# Nanobody mutations at the surface of an NTF2 family protein

The target is a nuclear transport factor 2 (NTF2) family protein from Rhodobacterales, possibly a single domain of it. The site spans a helical stretch bearing charged side chains, neighboring strands with aromatic and aliphatic residues, and nearby loops.

Target sequence: MSEFAAIETVLWDYLDGLYEGDADRLAGIFLPDANLYAVNDEGAATVLPRDTWLDVVRGRTSSKDSGNPSTNQVVWIDVTGTTAVARVLCSFPPNGFTDTLCLLKMAEGWKIIAKTYHVSPV

Starting nanobody (VHH) sequence: QVQLQESGGGLVQAGGSLRLSCAASGSDFSRSTMGWYRQAPGKQRELVAHSFTTGRTDYADSVKGRFTISRDNAKNTVYLQMNSLKPEDTAVYYCNAIVPLRGGLPKEYWGQGTQVTVSS

Predicted starting complex, target first:
């Protein structure tokens, strides 16, 4: 399996796991020390550690269980050695998400170490 | 809108105990990730403990075995029991909540903090 194909598998695990609210699946593809970053409405950077984010995912009604259609897309992947960056699109109405994911090639496979995201209306 | 109010801070001798409380209002507390953080003068704010919605807890290495986080969903309150206190535990302690909102967005809230001072 090419590096590109291996990364794409991780990205679909991410997109599907998020849509379904499957925190255990998400835990398997994020490094333990991974963080999620955004800019809040006040213009400040926010940091959400992986395990806190997984707890949020567990505690909410998923997009699937809310009856929302899946709008997931992989836009591009850029691979350099043991590092990669990817752009994906997903939604949770009324919000759309543009995610940029940073990945590292670990002995057990590609894992996400960082996510930045932008929220827009859908 | 969520508001968090800490209480229970104060001055205590080394080896002593304190119990911090954080009362939450304006949220679905049972679905919120709760935590305690601390900040000593001139240092970065650091995690002390999490109380996850699943009942799991998590602790900084420096406090394991001495501090216990717990929550009471009926009272919308999270607690931090601090035993065997040391001077290096001196800090402002902040309550934190991560609340799931509609549309897939979590929102983070902070309390104003309560001072804990441990004297030798």
């Amino acid at each position: 399996m090419s590096e590109f194909a291996a990364i794409e598998t991780v990205l679909w695990d991410y997109l599907d796991g998020l849509y379904e609210g499957d925190a255990d699946r998400l835990a398997g593809i994020f490094l333990p020390d991974a963080n999620l970053y955004a800019v809040n409405d006040e213009g400040a950077a926010t940091v959400l550690p992986r395990d806190t984010w997984l707890d949020v995912v567990r505690g909410r009604t998923s997009s699937k269980d809310s009856g929302n259609p899946s709008t997931n897309q992989v836009v591009w992947i850029d691979v350099t050695g043991t590092t990669a960056v990817a752009r994906v699109l997903c939604s949770f109405p009324p919000n759309g998400f543009t995610d940029t994911l940073c990945l590292l090639k670990m002995a057990e496979g590609w894992k996400i170490i960082a996510k930045t995201y932008h929220v827009s209306p859908v | 809108q969520v508001q968090l109010q800490e209480s229970g801070g104060g001055l205590v001798q080394a080896g002593g105990s304190l119990r911090l409380s954080c009362a939450a209002s304006g949220s679905d507390f049972s679905r919120s990730t709760m935590g305690w953080y601390r900040q000593a003068p001139g240092k970065q704010r650091e995690l002390v403990a999490h109380s996850f919605t699943t009942g799991r807890t998590d602790y900084a290495d420096s406090v394991k075995g001495r501090f216990t986080i717990s929550r009471d969903n009926a009272k919308n309150t999270v607690y931090l029991q601090m035993n065997s206190l040391k001077p290096e535990d001196t800090a402002v302690y902040y309550c934190n909540a991560i609340v799931p909102l509609r549309g897939g967005l979590p929102k983070e809230y902070w309390g104003q903090g309560t001072q804990v001072t441990v004297s030798s």

Numbering runs sequentially along each chain rather than by an antibody scheme. All structures and effects come from comparing computed models, not from measurement. Each candidate is made from the running best and judged against it, and mutations always refer to the binder.

## 1. T54S

T54, in CDR2, only grazes target D55 and R58. The T54S mutant looks like an improvement in predicted binding and becomes the running best. Serine keeps a faint contact with D55. Dropping a methyl group may ease the fit beside the helix, but the contacts do not explain the gain.

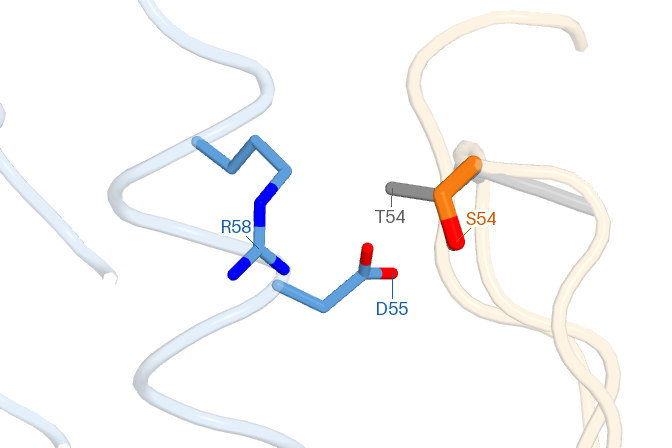
T54S beside target D55 and R58, with the old side chain gray, the new one orange and target residues blue. In every panel, a dashed line is a polar contact in that particular model; only those that persist from model to model count as bonds in the text.

## 2. P100L

P100, in CDR3, lightly contacts target V56 and R60. P100L is expected to weaken the complex greatly and is set aside. The model finds no reliable placement for the binder. Proline restricts the backbone, so its value may lie in shaping CDR3, although leucine could also be too large here.

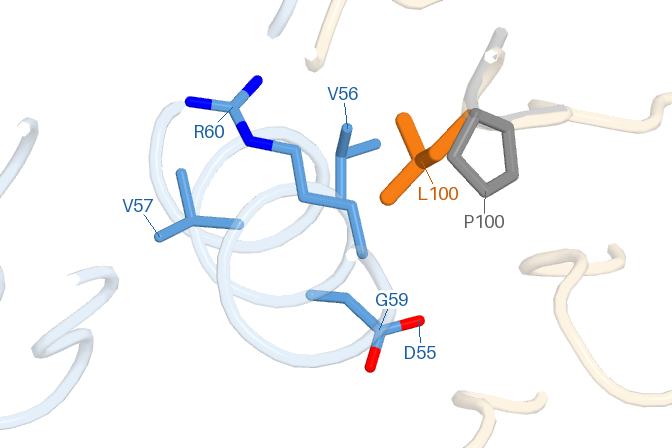
P100L overlaid on the earlier pose, near target V56, G59 and R60.

## 3. F52N

F52, in CDR2, lies against target D51 and D55. F52N sharply weakens the predicted interaction and is not kept. No dependable binding mode emerges. Although these neighbors are acidic, a small polar amide probably cannot replace the broad surface that the ring lays over the helix.

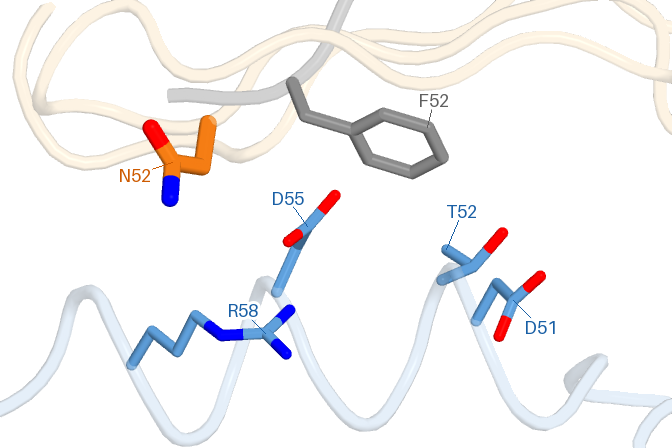
F52N with target D51, T52, D55 and R58.

## 4. H50S, F52L and G103N

Binder H50 grazes target T52, F52 covers target D51 and D55, and the backbone of G103 hydrogen-bonds to target N95. Together, the mutations badly hurt predicted binding and are dropped. The binder's position becomes uncertain. Losing the ring at 52 is a plausible cause, but the three effects cannot be separated.

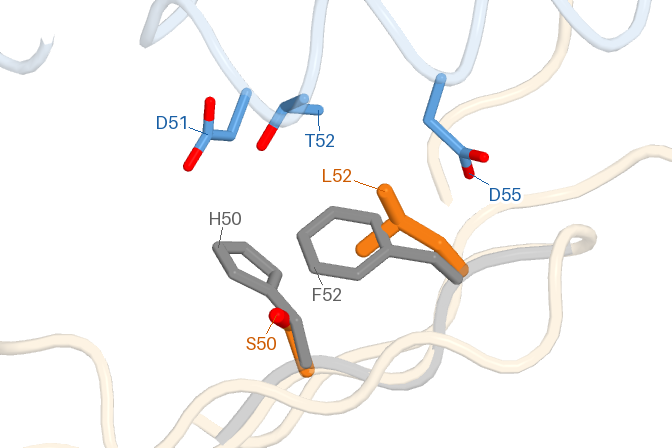
F52L and H50S overlaid on the earlier pose, near target D51, T52 and D55.

## 5. R31N, F52I and G104T

Binder R31 hydrogen-bonds to the backbone of target G59, F52 rests on target D51 and D55, and the G104 backbone hydrogen-bonds to target R60. Predicted affinity falls steeply with these mutations, and the running best stands. No convincing complex forms in the model. The candidate alters contacts in all three CDRs, so no single mutation can be blamed.

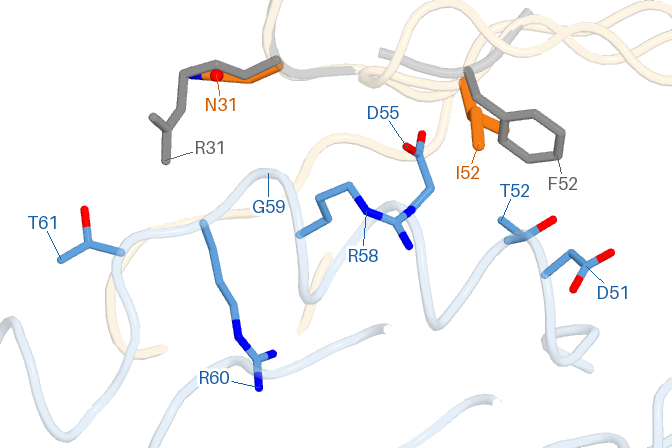
F52I and R31N overlaid on the earlier pose, near target D51, D55 and G59.

## 6. P106Y

P106, in CDR3, sits against target V56. P106Y looks like a large improvement in predicted binding and joins T54S in the running best. Tyrosine reaches target L48 and hydrogen-bonds to target Y117, while binder L105 gains contact with target N95. The larger aromatic side chain probably fills space over the strands that proline cannot reach.

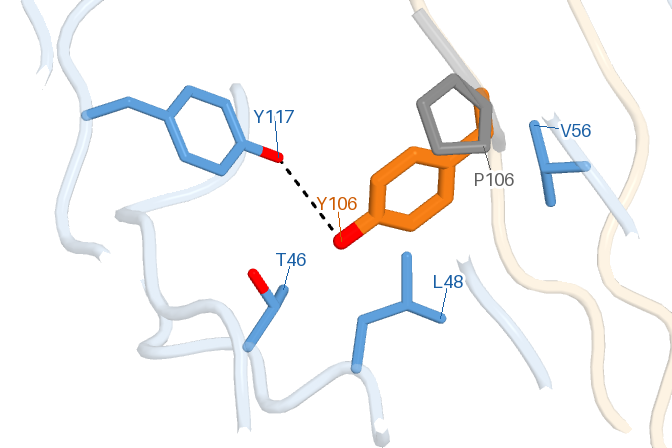
P106Y with target T46, L48, V56 and Y117.

## 7. Y106W

Binder Y106 contacts target L48 and hydrogen-bonds to target Y117. Y106W is expected to leave the complex about as strong, so tyrosine stays. Tryptophan preserves both interactions and also meets target V56. The position appears to accept either large aromatic residue, with no evident benefit from the extra bulk.

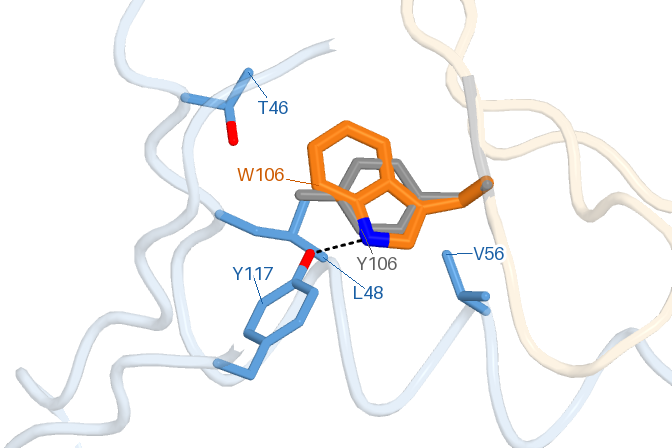
Y106W with target T46, L48, V56 and Y117.

## 8. F52P, R56Y and G104S

Binder F52 lies on target D51 and D55, binder R56 forms a salt bridge with D51, and the G104 backbone bonds to target R60. The combination greatly weakens the modelled interaction and is discarded. The binder cannot be placed with confidence. Loss of the ring, the charge pair or glycine's flexibility could each contribute.

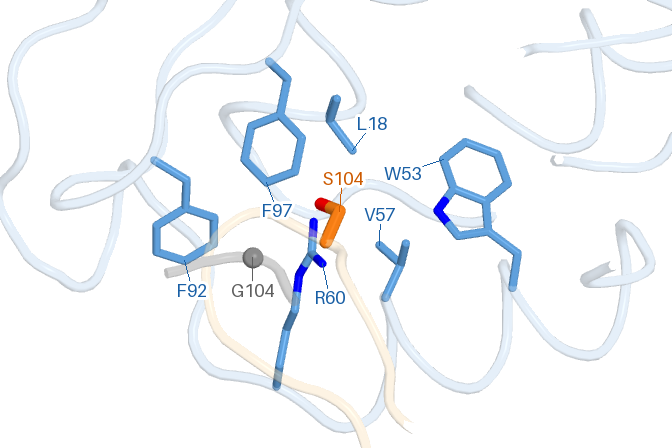
G104S overlaid on the earlier pose, near target R60, F92 and F97.

## 9. I98Y

I98, in CDR3, nestles against target L48 and T52. I98Y hurts predicted binding, and isoleucine is retained. Tyrosine touches the same residues, but binder Y106 loses its hydrogen bond to target Y117. Since positions 98 and 106 both meet L48, a second ring may crowd the first.

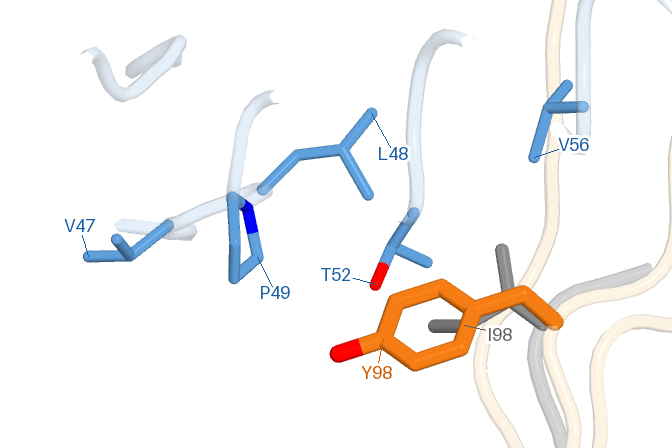
I98Y with target L48, P49, T52 and V56.

## 10. T33K

T33, in CDR1, rests against target T52 and hydrogen-bonds to target D55. Predicted affinity decreases with T33K, which is not carried forward. Lysine touches D55 without a hydrogen bond or salt bridge. Binder P100 gains contact with target G59, and Y106 meets target V56 but loses its bond to target Y117. Despite its complementary charge, lysine is probably too long to occupy threonine's place.

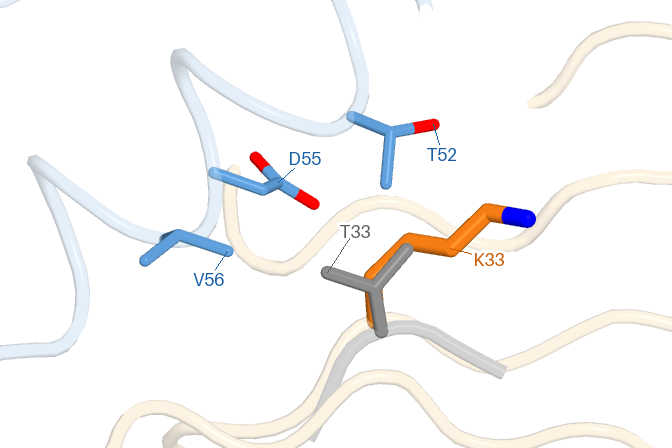
T33K with target T52, D55 and V56.

## 11. T33I, S54T and K107E

Binder T33 contacts target T52 and bonds to target D55, S54 brushes D55, and K107 has no persistent target contact. This mutant looks like a major step backward in predicted binding and is rejected. Its docking is unresolved. Isoleucine lacks the hydroxyl that can bond to D55, and S54T reverses an earlier gain, but neither these effects nor the charge reversal at 107 is isolated.

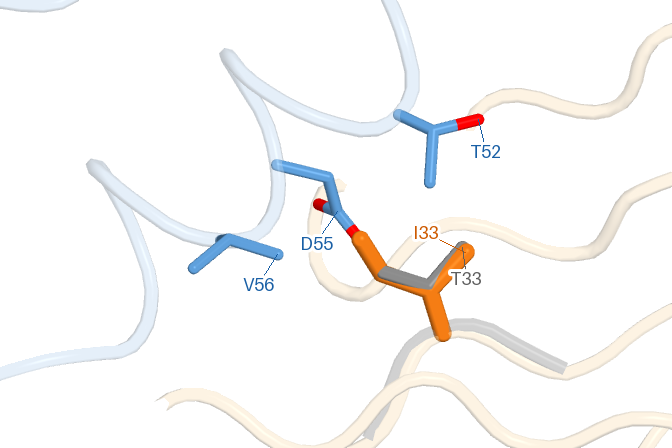
T33I overlaid on the earlier pose, near target T52, D55 and V56.

## 12. T33Q

Binder T33 touches target T52 and holds a hydrogen bond to target D55. T33Q is expected to weaken the complex substantially, so threonine remains. Glutamine still contacts T52 and bonds to its backbone, but no longer bonds to D55. Together with the lysine result, this suggests that the position needs a short donor directed at D55.

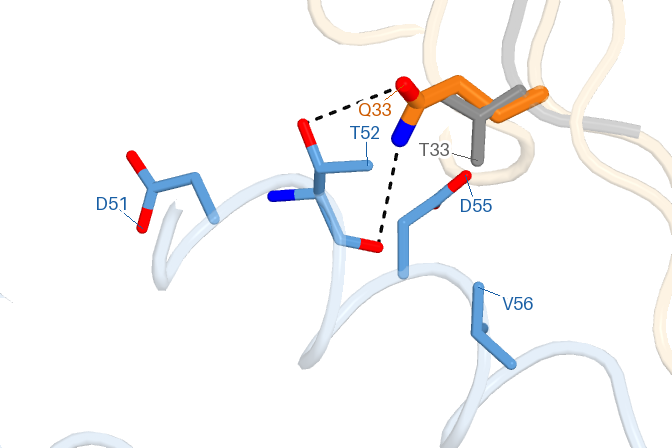
T33Q with target D51, T52, D55 and V56.

## 13. G104Q

G104, in CDR3, hydrogen-bonds through its backbone to target R60. G104Q weakens the predicted interaction and is not adopted. Glutamine reaches target L18 and F97 and bonds to target K115, and binder F52 and P100 gain contacts. However, the R60 bond disappears, binder G103 and L105 lose target N95, and Y106 loses its bond to target Y117. Binder R56 also nears the like-charged target R50. Accommodating a side chain seems to displace the loop at a net cost.

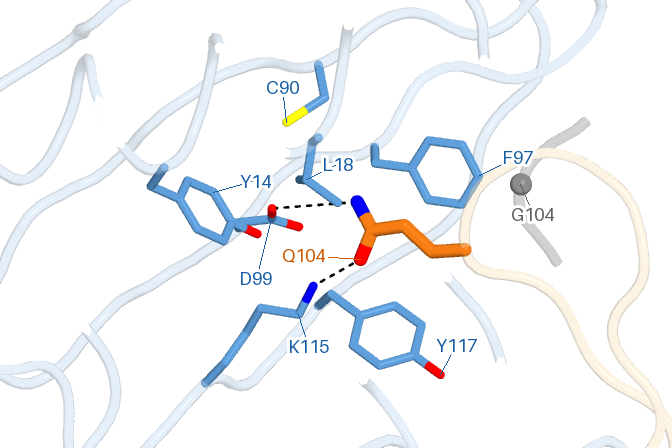
G104Q with target L18, F97, K115 and Y117.

## 14. G104V

Binder G104 offers only backbone to target R60. G104V severely hurts predicted binding, and glycine is kept. Valine meets target F92 and F97, and binder P100 and Y106 gain contacts. The R60 bond is lost, however, as are the contacts of G103 with target N95 and of L105 with N95 and F97. Binder R56 again approaches target R50. Even a hydrophobic match apparently cannot repay the disturbance to the loop.

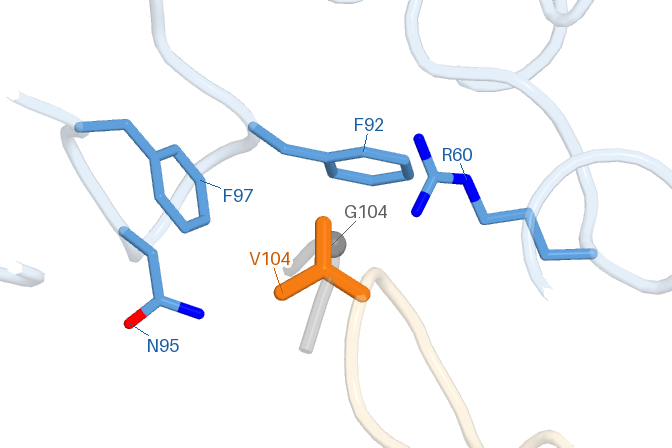
G104V with target R60, F92, N95 and F97.

## 15. G103R

G103, in CDR3, makes a backbone hydrogen bond to target N95. Predicted affinity drops sharply with G103R, leaving the running best unchanged. The model settles on no trustworthy arrangement. The loop may need a backbone shape that favors glycine, or may lack room for arginine.

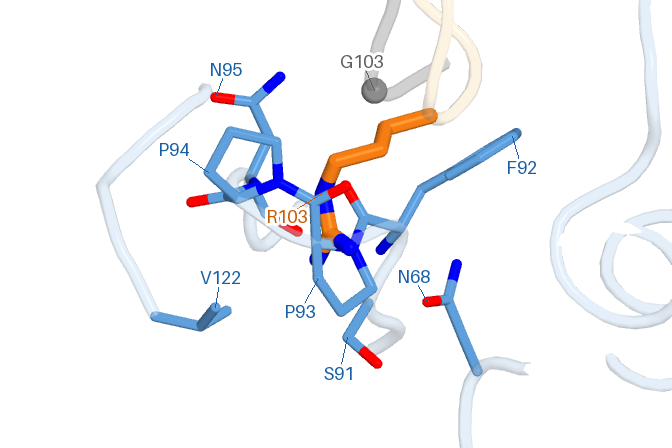
G103R overlaid on the earlier pose, near target F92, P93, P94 and N95.

## 16. D28I, S54D and R102E

Binder D28 has no persistent target contact, S54 brushes target D55, and R102 lies against target P94. The triple mutant looks like an improvement in predicted binding and becomes the running best.

Binder D54 lies against target R58 and forms a salt bridge with it, despite the nearby negative charge of target D55. I28 makes no steady contact, and E102 only grazes target N95. Binder T33 gains close contact with D55, and P100 with target G59. Binder R56 loses its salt bridge to target D51 and approaches R58, while Y106 loses its bond to target Y117. The new charge pair is a plausible source of the gain, but no candidate tests it alone.

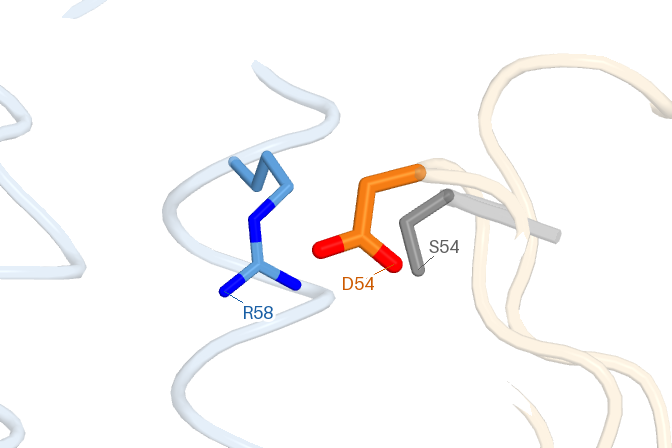
S54D with target R58.

## What the target asks of a binder

The best design overall is candidate 16, which carries D28I, T54D (by way of serine), R102E and P106Y. Its interface is modelled with confidence, and it is predicted to bind far better than the starting nanobody.

Final sequence: QVQLQESGGGLVQAGGSLRLSCAASGSIFSRSTMGWYRQAPGKQRELVAHSFTDGRTDYADSVKGRFTISRDNAKNTVYLQMNSLKPEDTAVYYCNAIVPLEGGLYKEYWGQGTQVTVSS

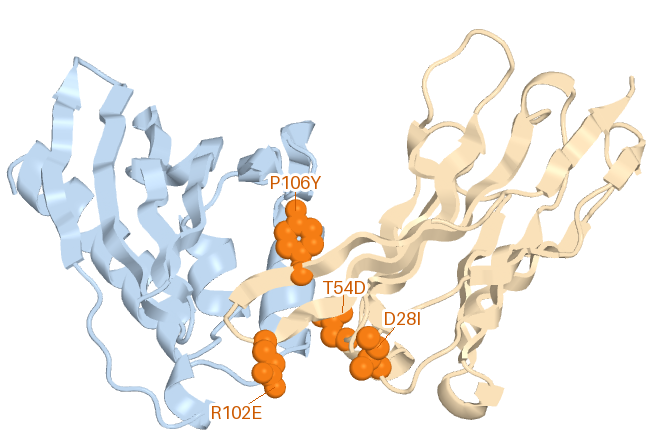
The whole final complex, with the target pale blue, the binder pale orange and side chains that differ from the start as orange spheres.

Along the target's helix, the predictions favor short hydrogen-bonding side chains around D55, supplied by binder T33 and T53, with the ring of binder F52 covering target D51 and D55. Binder position 54 does better with serine than threonine, and aspartate there can pair with target R58, although its individual benefit is uncertain.

Toward the strands, they favor a large aromatic residue at binder position 106, over target L48 and V56. Its hydrogen bond to target Y117 appears dispensable, since the best design lacks it. Binder L105 provides hydrophobic contact with target F97 and V119, and isoleucine suits position 98 better than tyrosine. P100, G103 and G104 probably maintain the CDR3 shape that presents these side chains and reaches target N95.

The predictions argue against longer side chains at binder position 33, extra bulk at 98, and replacing F52, P100 or either glycine. New contacts tend not to help when they displace those that the neighboring residues already make.